Substitutions in an antibody Fv against a bacterial DUF3630 family protein

The site on this DUF3630 family protein mixes aromatic rings with acidic, basic and polar side chains, spread over strands and the loops beside them. A binder has to cover the rings without stranding the neighbouring charges, which give up their water when buried and need partners in return. All structures and binding outcomes described here are calculated, and none is measured.

Target sequence: MGVDHSQSIYLPMSYELVDEVLESWCSAHQLQVSTEYKGEPVRSIQIVGARHSKIQIWVDPVSPAGIVSVHLWDYHSQRKEFSGPVDDLNTLLEEAYQLATKWLDRPKGNR

Starting Fv: VH: EVQLVESGGGLVQPGGSLRLSCAASGFTSDESSTHWVRQAPGKGLEWVASIDPDDGETSYADSVKGRFTISADTSKNTAYLQMNSLRAEDTAVYYCARFGIGPGAPAGNYLHYWGQGTLVTVSS VL: DIQMTQSPSSLSASVGDRVTITCRASQSIESFLAWYQQKPGKAPKLLIYSASILQSGVPSRFSGSRSGTDFTLTISSLQPEDFATYYCQQPVTVVYTFGQGTKVEIK

Backbone model:
Amino acid sequence: MGVDHSQSIYLPMSYELVDEVLESWCSAHQLQVSTEYKGEPVRSIQIVGARHSKIQIWVDPVSPAGIVSVHLWDYHSQRKEFSGPVDDLNTLLEEAYQLATKWLDRPKGNR
Amino acid sequence: EVQLVESGGGLVQPGGSLRLSCAASGFTSDESSTHWVRQAPGKGLEWVASIDPDDGETSYADSVKGRFTISADTSKNTAYLQMNSLRAEDTAVYYCARFGIGPGAPAGNYLHYWGQGTLVTVSS
Amino acid sequence: DIQMTQSPSSLSASVGDRVTITCRASQSIESFLAWYQQKPGKAPKLLIYSASILQSGVPSRFSGSRSGTDFTLTISSLQPEDFATYYCQQPVTVVYTFGQGTKVEIK
């Protein structure tokens, strides 16, 4: 029913609290999420721009404290982390996406 | 399936030169930076150099600037470390490493793949 | 350049002990930190990425955490196979830097 009043419960890191939001967000942006890489469970989105540039959005498992991190990476030297409570995941994804669209507009030599 | 293989190590006198090779196979269509990391006997890991495959941009540790040159031949999926003016303190096992890249790879430059290392000994 | 200061440089512990290794970055690196394990005669192996996420196949007794620029690797119950040297590494700048390493010895 509820949390035991005698102590806090530590939850393992997982994607369980991420997946519904991520699936809906990806559908809204017509993006695909990868859930496995070389046998490892992942949550990763690749966005390919018109000039063949590409950006990764990567979602970490939710921490025991209920924090999720969304990472943005241009496959080179530019990277950015967006973190917050898992309830804010949609906002974090949207912030990452807006920055990703700016990065996709950069000339290749400025990466 | 993914493999990095170093070669070219050996014994050389101070002031000499060696060229190390890092042959990569089994990587996805995404390119990744190649890094050289060395470890002197009984010492820690020291990053040496990297090359960005997209624009060919190189970076070097201060301890090797002006003496070492990293390069790549993308047609052979091979990176090279040309080591000139070698010193006794360059004695180390030299590893090449790459980060995981591709749909679903971990974000950032985490060195997921390492070769076996090749020993360079600089001794009179 | 970002300096990574790792402590302790070595420690001895018994099987079953809780072991904690720390790494401090000289400036913010967000959660972009990796931990590597290296056994004698072997190449390093990526253990933890993004400060706290276990690489596939890494036992759950390993964990990583962050508080600001301070990062911690914890082994909750040390096993004989955990005898190794551990390195932190930041990948944020073009000049990649490792901590100086922590050698963990089993009593």

HC and LC denote the binder's heavy and light chains, each numbered sequentially. Every trial is made on the baseline, meaning the best design so far, and compared with it. The first baseline is the starting Fv, which the model cannot place reliably on the target.

Trial 1. HC G102→I/P106→L/N109→D is predicted to be damaging. These substitutions give CDR-H3 more hydrophobic bulk and a negative charge, while removing a flexible glycine and a rigid proline. Neither version docks convincingly, so no contact explains the loss and no single substitution can be blamed.

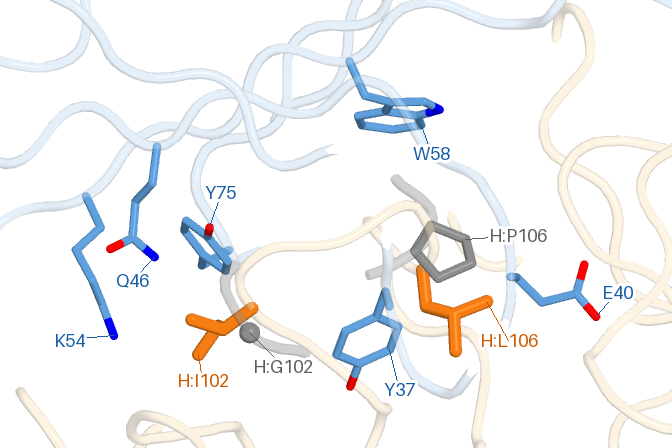
HC P106→L and G102→I with target Y37, E40, Q46, K54, W58 and Y75, showing old side chains in gray, new ones in orange and target residues in blue. These views use one predicted model apiece and draw its polar contacts as dashes; only those that persist from model to model count as bonds in the text.

Trial 2. With LC E30→R, predicted binding is weaker. The substitution reverses a charge in CDR-L1. An electrostatic penalty is conceivable, but the Fv's position is too uncertain to identify the target residues involved.

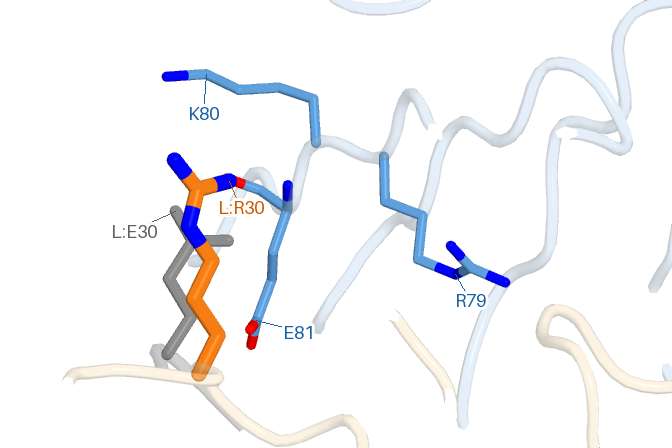
LC E30→R with target R79, K80 and E81.

Trial 3. LC Y49→L is predicted to be tolerated, scoring about level with the baseline. This framework position beside CDR-L2 trades a ring and hydroxyl for a smaller aliphatic group. Because the binding mode remains unresolved, the tie says little about what the position needs, and the tyrosine stays.

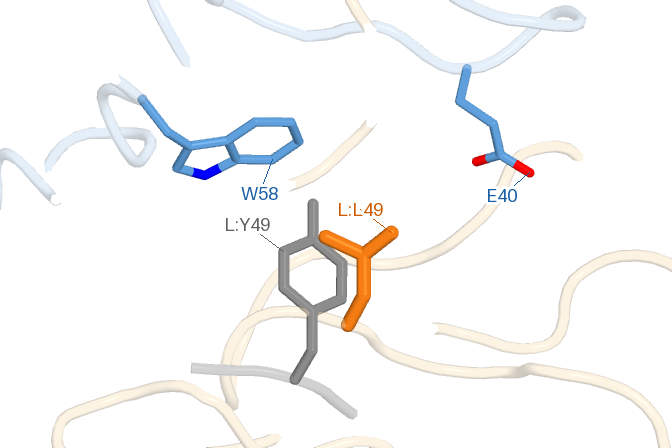
LC Y49→L with target E40 and W58.

Trial 4. For LC S31→N/I53→N/Q55→V, predicted affinity is lower. CDR-L1 gains an amide, while CDR-L2 loses a hydrophobic side chain at one position and acquires one at another. There are no dependable contacts with which to separate these effects.

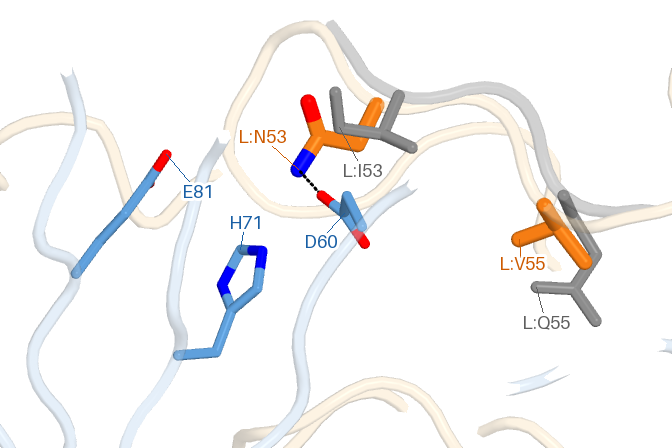
LC I53→N and Q55→V with target D60, H71 and E81, the old binder superimposed on the new pose.

Trial 5. HC G102→P/A107→S with LC Y49→K is inferior by the score. Proline restricts the CDR-H3 backbone, serine adds a hydroxyl to that loop, and lysine puts a charge in the LC framework. Any of these could matter, and the docking is again too doubtful to decide among them.

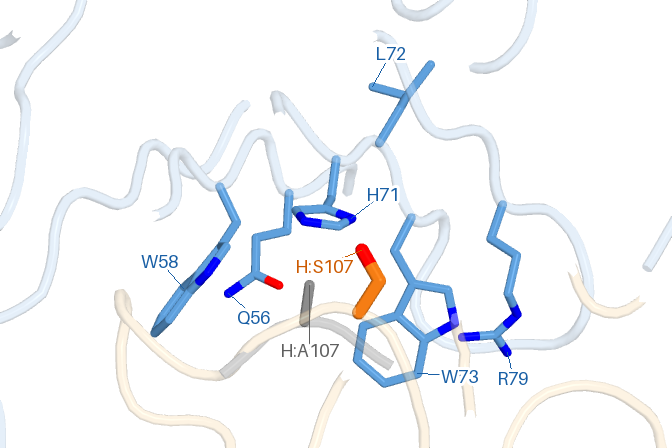
HC A107→S with target Q56, W58, H71, L72, W73 and R79.

Trial 6. HC G108→V with LC S31→A/P91→S gives weaker predicted binding. CDR-H3 takes on a branched side chain, CDR-L1 loses a hydroxyl and CDR-L3 loses a proline. Altered loop shapes may be responsible, although no trustworthy complex supports that inference.

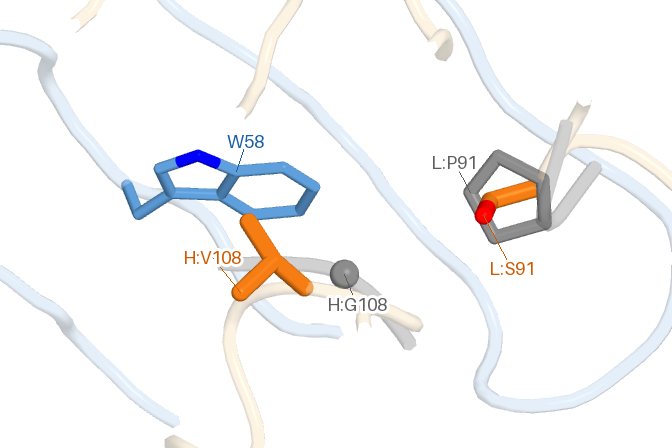
HC G108→V and LC P91→S with target W58, the old binder overlaid on the new pose.

Trial 7. HC A105→I is predicted to be damaging. As a lone substitution, it shows that extra hydrophobic bulk at this point in CDR-H3 does not help the starting Fv. Crowding is a possible cause, but the placement is too uncertain to show it.

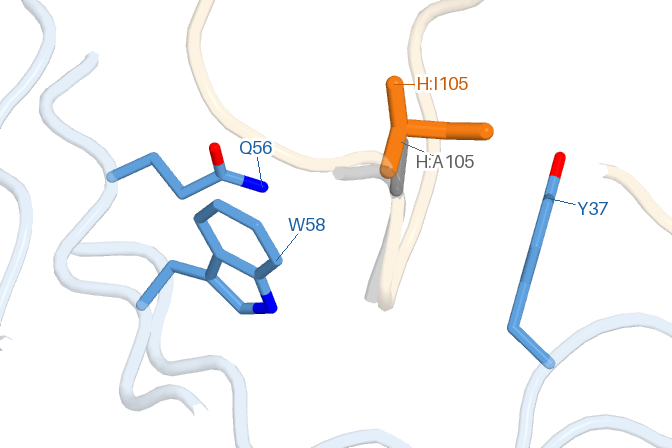
HC A105→I with target Y37, Q56 and W58.

Trial 8. Predicted affinity after HC P103→Y is lower. Tyrosine offers a ring for packing but removes the constraint that proline places on CDR-H3. The Fv still finds no settled orientation, so the cause remains open.

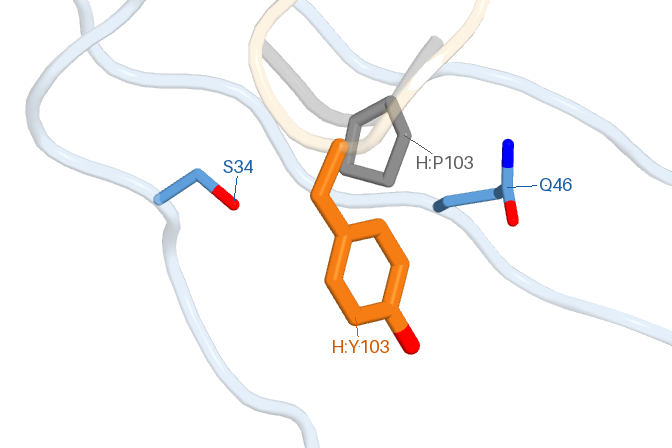
HC P103→Y with target S34 and Q46.

Trial 9. HC D52→Y leaves predicted binding essentially unchanged. The aspartate in CDR-H2 has no assignable partner in the starting design, whereas the tyrosine rests against target H76. Packing against that histidine brings no clear net gain, and the substitution is not retained.

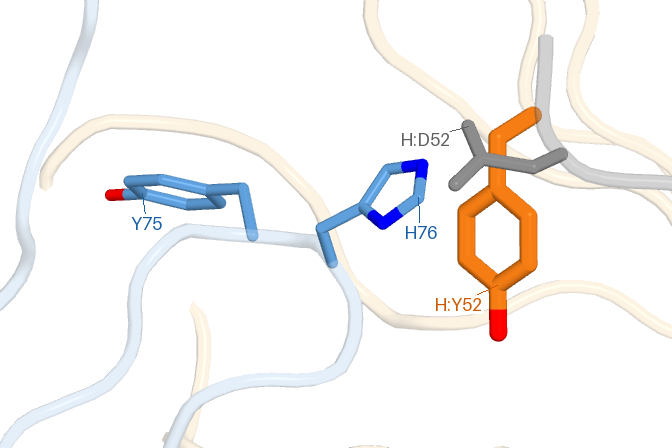
HC D52→Y with target Y75 and H76.

Trial 10. HC Y110→F is predicted to be advantageous. It removes only a hydroxyl from CDR-H3, and the phenylalanine makes no persistent contact with the target. The benefit may be indirect, perhaps through how the loop packs within the Fv, but the contacts do not account for it. This design becomes the baseline.

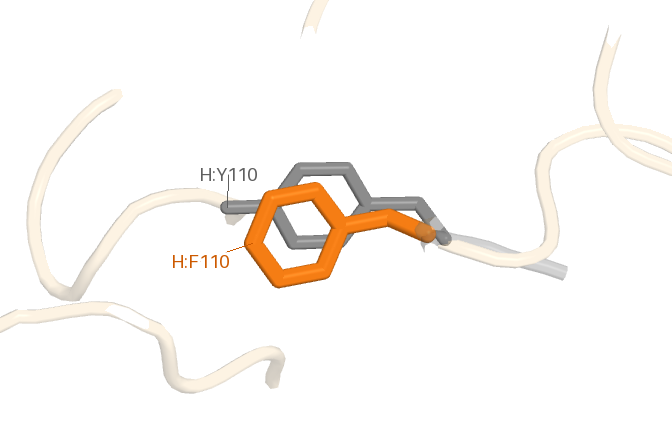
HC Y110→F, with no target residue near enough to be drawn.

Trial 11. With HC D52→N, the modelled interface improves. In the current baseline, the aspartate hydrogen-bonds to target H76. Asparagine keeps that bond and adds one to the backbone of target Y75, while nearby HC D55 gains a hydrogen bond to target H76. An amide is about the size of a carboxylate but can donate as well as accept hydrogen bonds, which plausibly suits this target loop's exposed backbone. The substitution is carried forward.

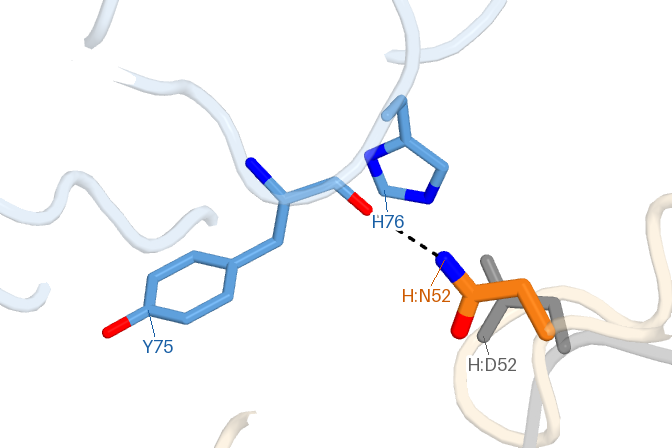
HC D52→N with target Y75 and H76.

Trial 12. HC D54→K is inferior by the score. The aspartate in CDR-H2 only grazes target K54 and H76. The lysine reaches the backbone of target H52 with a hydrogen bond, but HC N52 loses its bond to the target Y75 backbone and HC D55 loses its bond to target H76. A long, positive side chain near target K54 probably displaces the loop, costing more than the new bond returns. The aspartate stays.

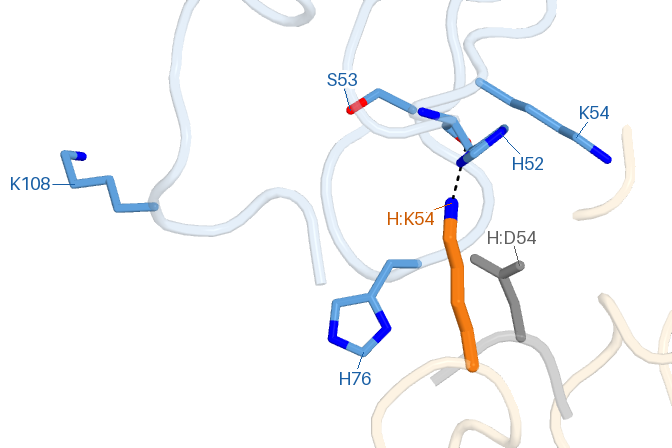
HC D54→K with target H52, S53, K54, H76 and K108.

Trial 13. For HC I101→H with LC S31→G/Q55→Y, predicted binding is stronger. In CDR-H3, histidine preserves the isoleucine's packing on target Y75 and its backbone hydrogen bond to target Q46, and adds a backbone bond to target K54. In CDR-L2, tyrosine lies against target E40, which the glutamine scarcely reaches. In CDR-L1, glycine gives up the serine's side-chain and backbone bonds to target E81 and only brushes that residue. The gains appear to outweigh this loss, though credit cannot go to any one substitution. All three enter the baseline.

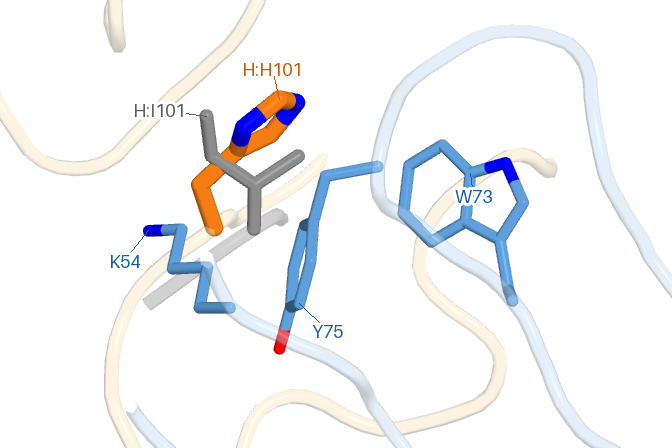
HC I101→H with target K54, W73 and Y75.

Trial 14. The modelled interface deteriorates with HC N109→P. Both residues pack against target W73, so the difference seems to lie elsewhere. HC H101 loses its backbone bonds to target Q46 and K54, and HC V2 leaves target K38. Hydrogen bonds gained from HC N52 to target H76 and from HC Y113 to target Y37 do not compensate. Proline lacks a backbone NH and restricts rotation, so it may shift CDR-H3 out of register. The baseline is unchanged.

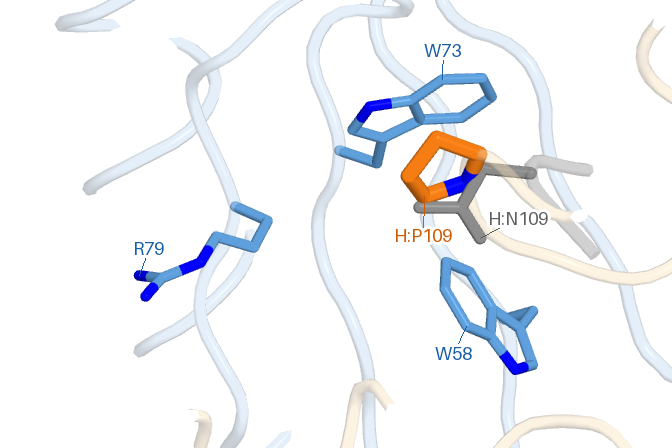
HC N109→P with target W58, W73 and R79.

Trial 15. With HC H101→V, predicted affinity is far lower. The histidine packs on target Y75 and makes backbone bonds to target Q46 and K54, whereas valine holds no lasting contact. The salt bridge from HC D54 to target K54 also disappears, as do the HC D55 bond to target H76 and the HC V2 contact with target K38. HC N52 and Y113 gain the same bonds as in trial 14, again without rescue. Isoleucine also reaches target Y75, so valine's likely shortcoming is length, which may be needed to seat the loop. The histidine stays.

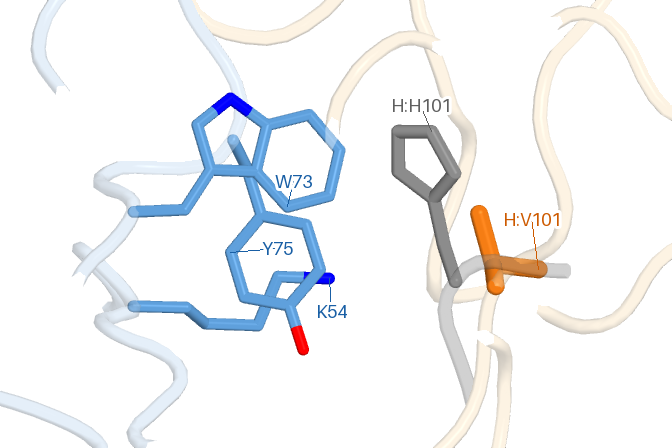
HC H101→V with target K54, W73 and Y75.

Trial 16. LC P91→F is superior by the score. Old and new residues in CDR-L3 make the same backbone hydrogen bond to target R79, so the ring's direct contacts do not explain the gain. Elsewhere, HC N52 bonds to target H76, HC P106 packs on target W58 and LC S50 bonds to target D60. In exchange, LC F32 leaves target W58, and backbone bonds from HC H101 to target Q46 and from LC S56 to target E40 are lost. The phenylalanine may act by repositioning neighbouring loops, and it is kept.

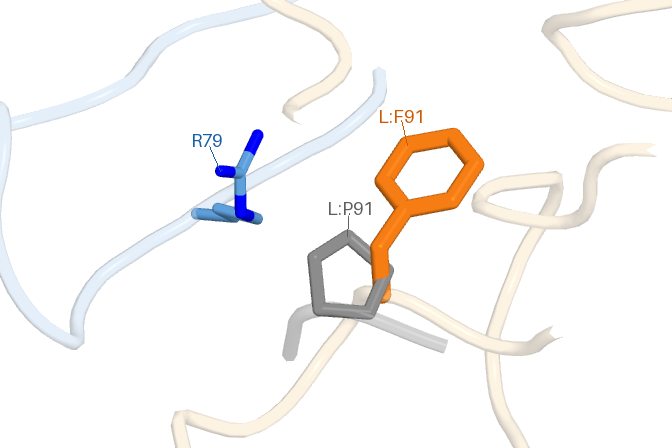
LC P91→F with target R79.

The best design overall is that of trial 16, carrying HC D52→N/I101→H/Y110→F and LC S31→G/Q55→Y/P91→F. Its predicted binding is far stronger than that of the starting Fv, and its interface is modelled with confidence.

Final Fv: VH: EVQLVESGGGLVQPGGSLRLSCAASGFTSDESSTHWVRQAPGKGLEWVASINPDDGETSYADSVKGRFTISADTSKNTAYLQMNSLRAEDTAVYYCARFGHGPGAPAGNFLHYWGQGTLVTVSS VL: DIQMTQSPSSLSASVGDRVTITCRASQSIEGFLAWYQQKPGKAPKLLIYSASILYSGVPSRFSGSRSGTDFTLTISSLQPEDFATYYCQQFVTVVYTFGQGTKVEIK

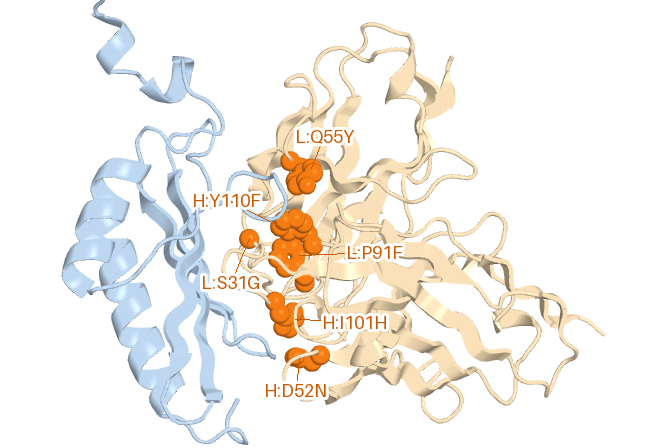
The whole final complex, with the target in pale blue, the binder in pale orange and side chains that differ from the start as orange spheres.

The predictions favor a binder that lays CDR-H3 across the target's aromatic residues. HC 101 needs enough reach to pack on target Y75, and the final histidine also meets target W73, as does HC N109. Compact HC A105, P106 and A107 cover target Y37 and W58, while backbone groups in that stretch bond to target Q56 and R79. In CDR-H2, the preference is for an amide at HC 52, pairing with target Y75 and H76, and an acid at HC 54, facing target K54. Phenylalanine is favored at HC 110 and LC 91, apparently for indirect reasons.

The final model also pairs the surrounding charges: HC E31 with target K38, LC E30 with target K80, and LC R66 with target E81. The hydroxyls of LC S50 and S56 bond to target D60 and E40, respectively. LC F32 packs against target H71 and R79 to E81, LC I53 against target M13 and P61, and LC Y55 against target E40. Most of these contacts are untested by single substitutions and are less certain as guides.

Above all, the predictions argue against shortening HC 101 to valine. They also disfavor lysine at HC 54 and proline at HC 109 and, on evidence from poorly placed complexes only, arginine at LC 30, isoleucine at HC 105 and tyrosine at HC 103.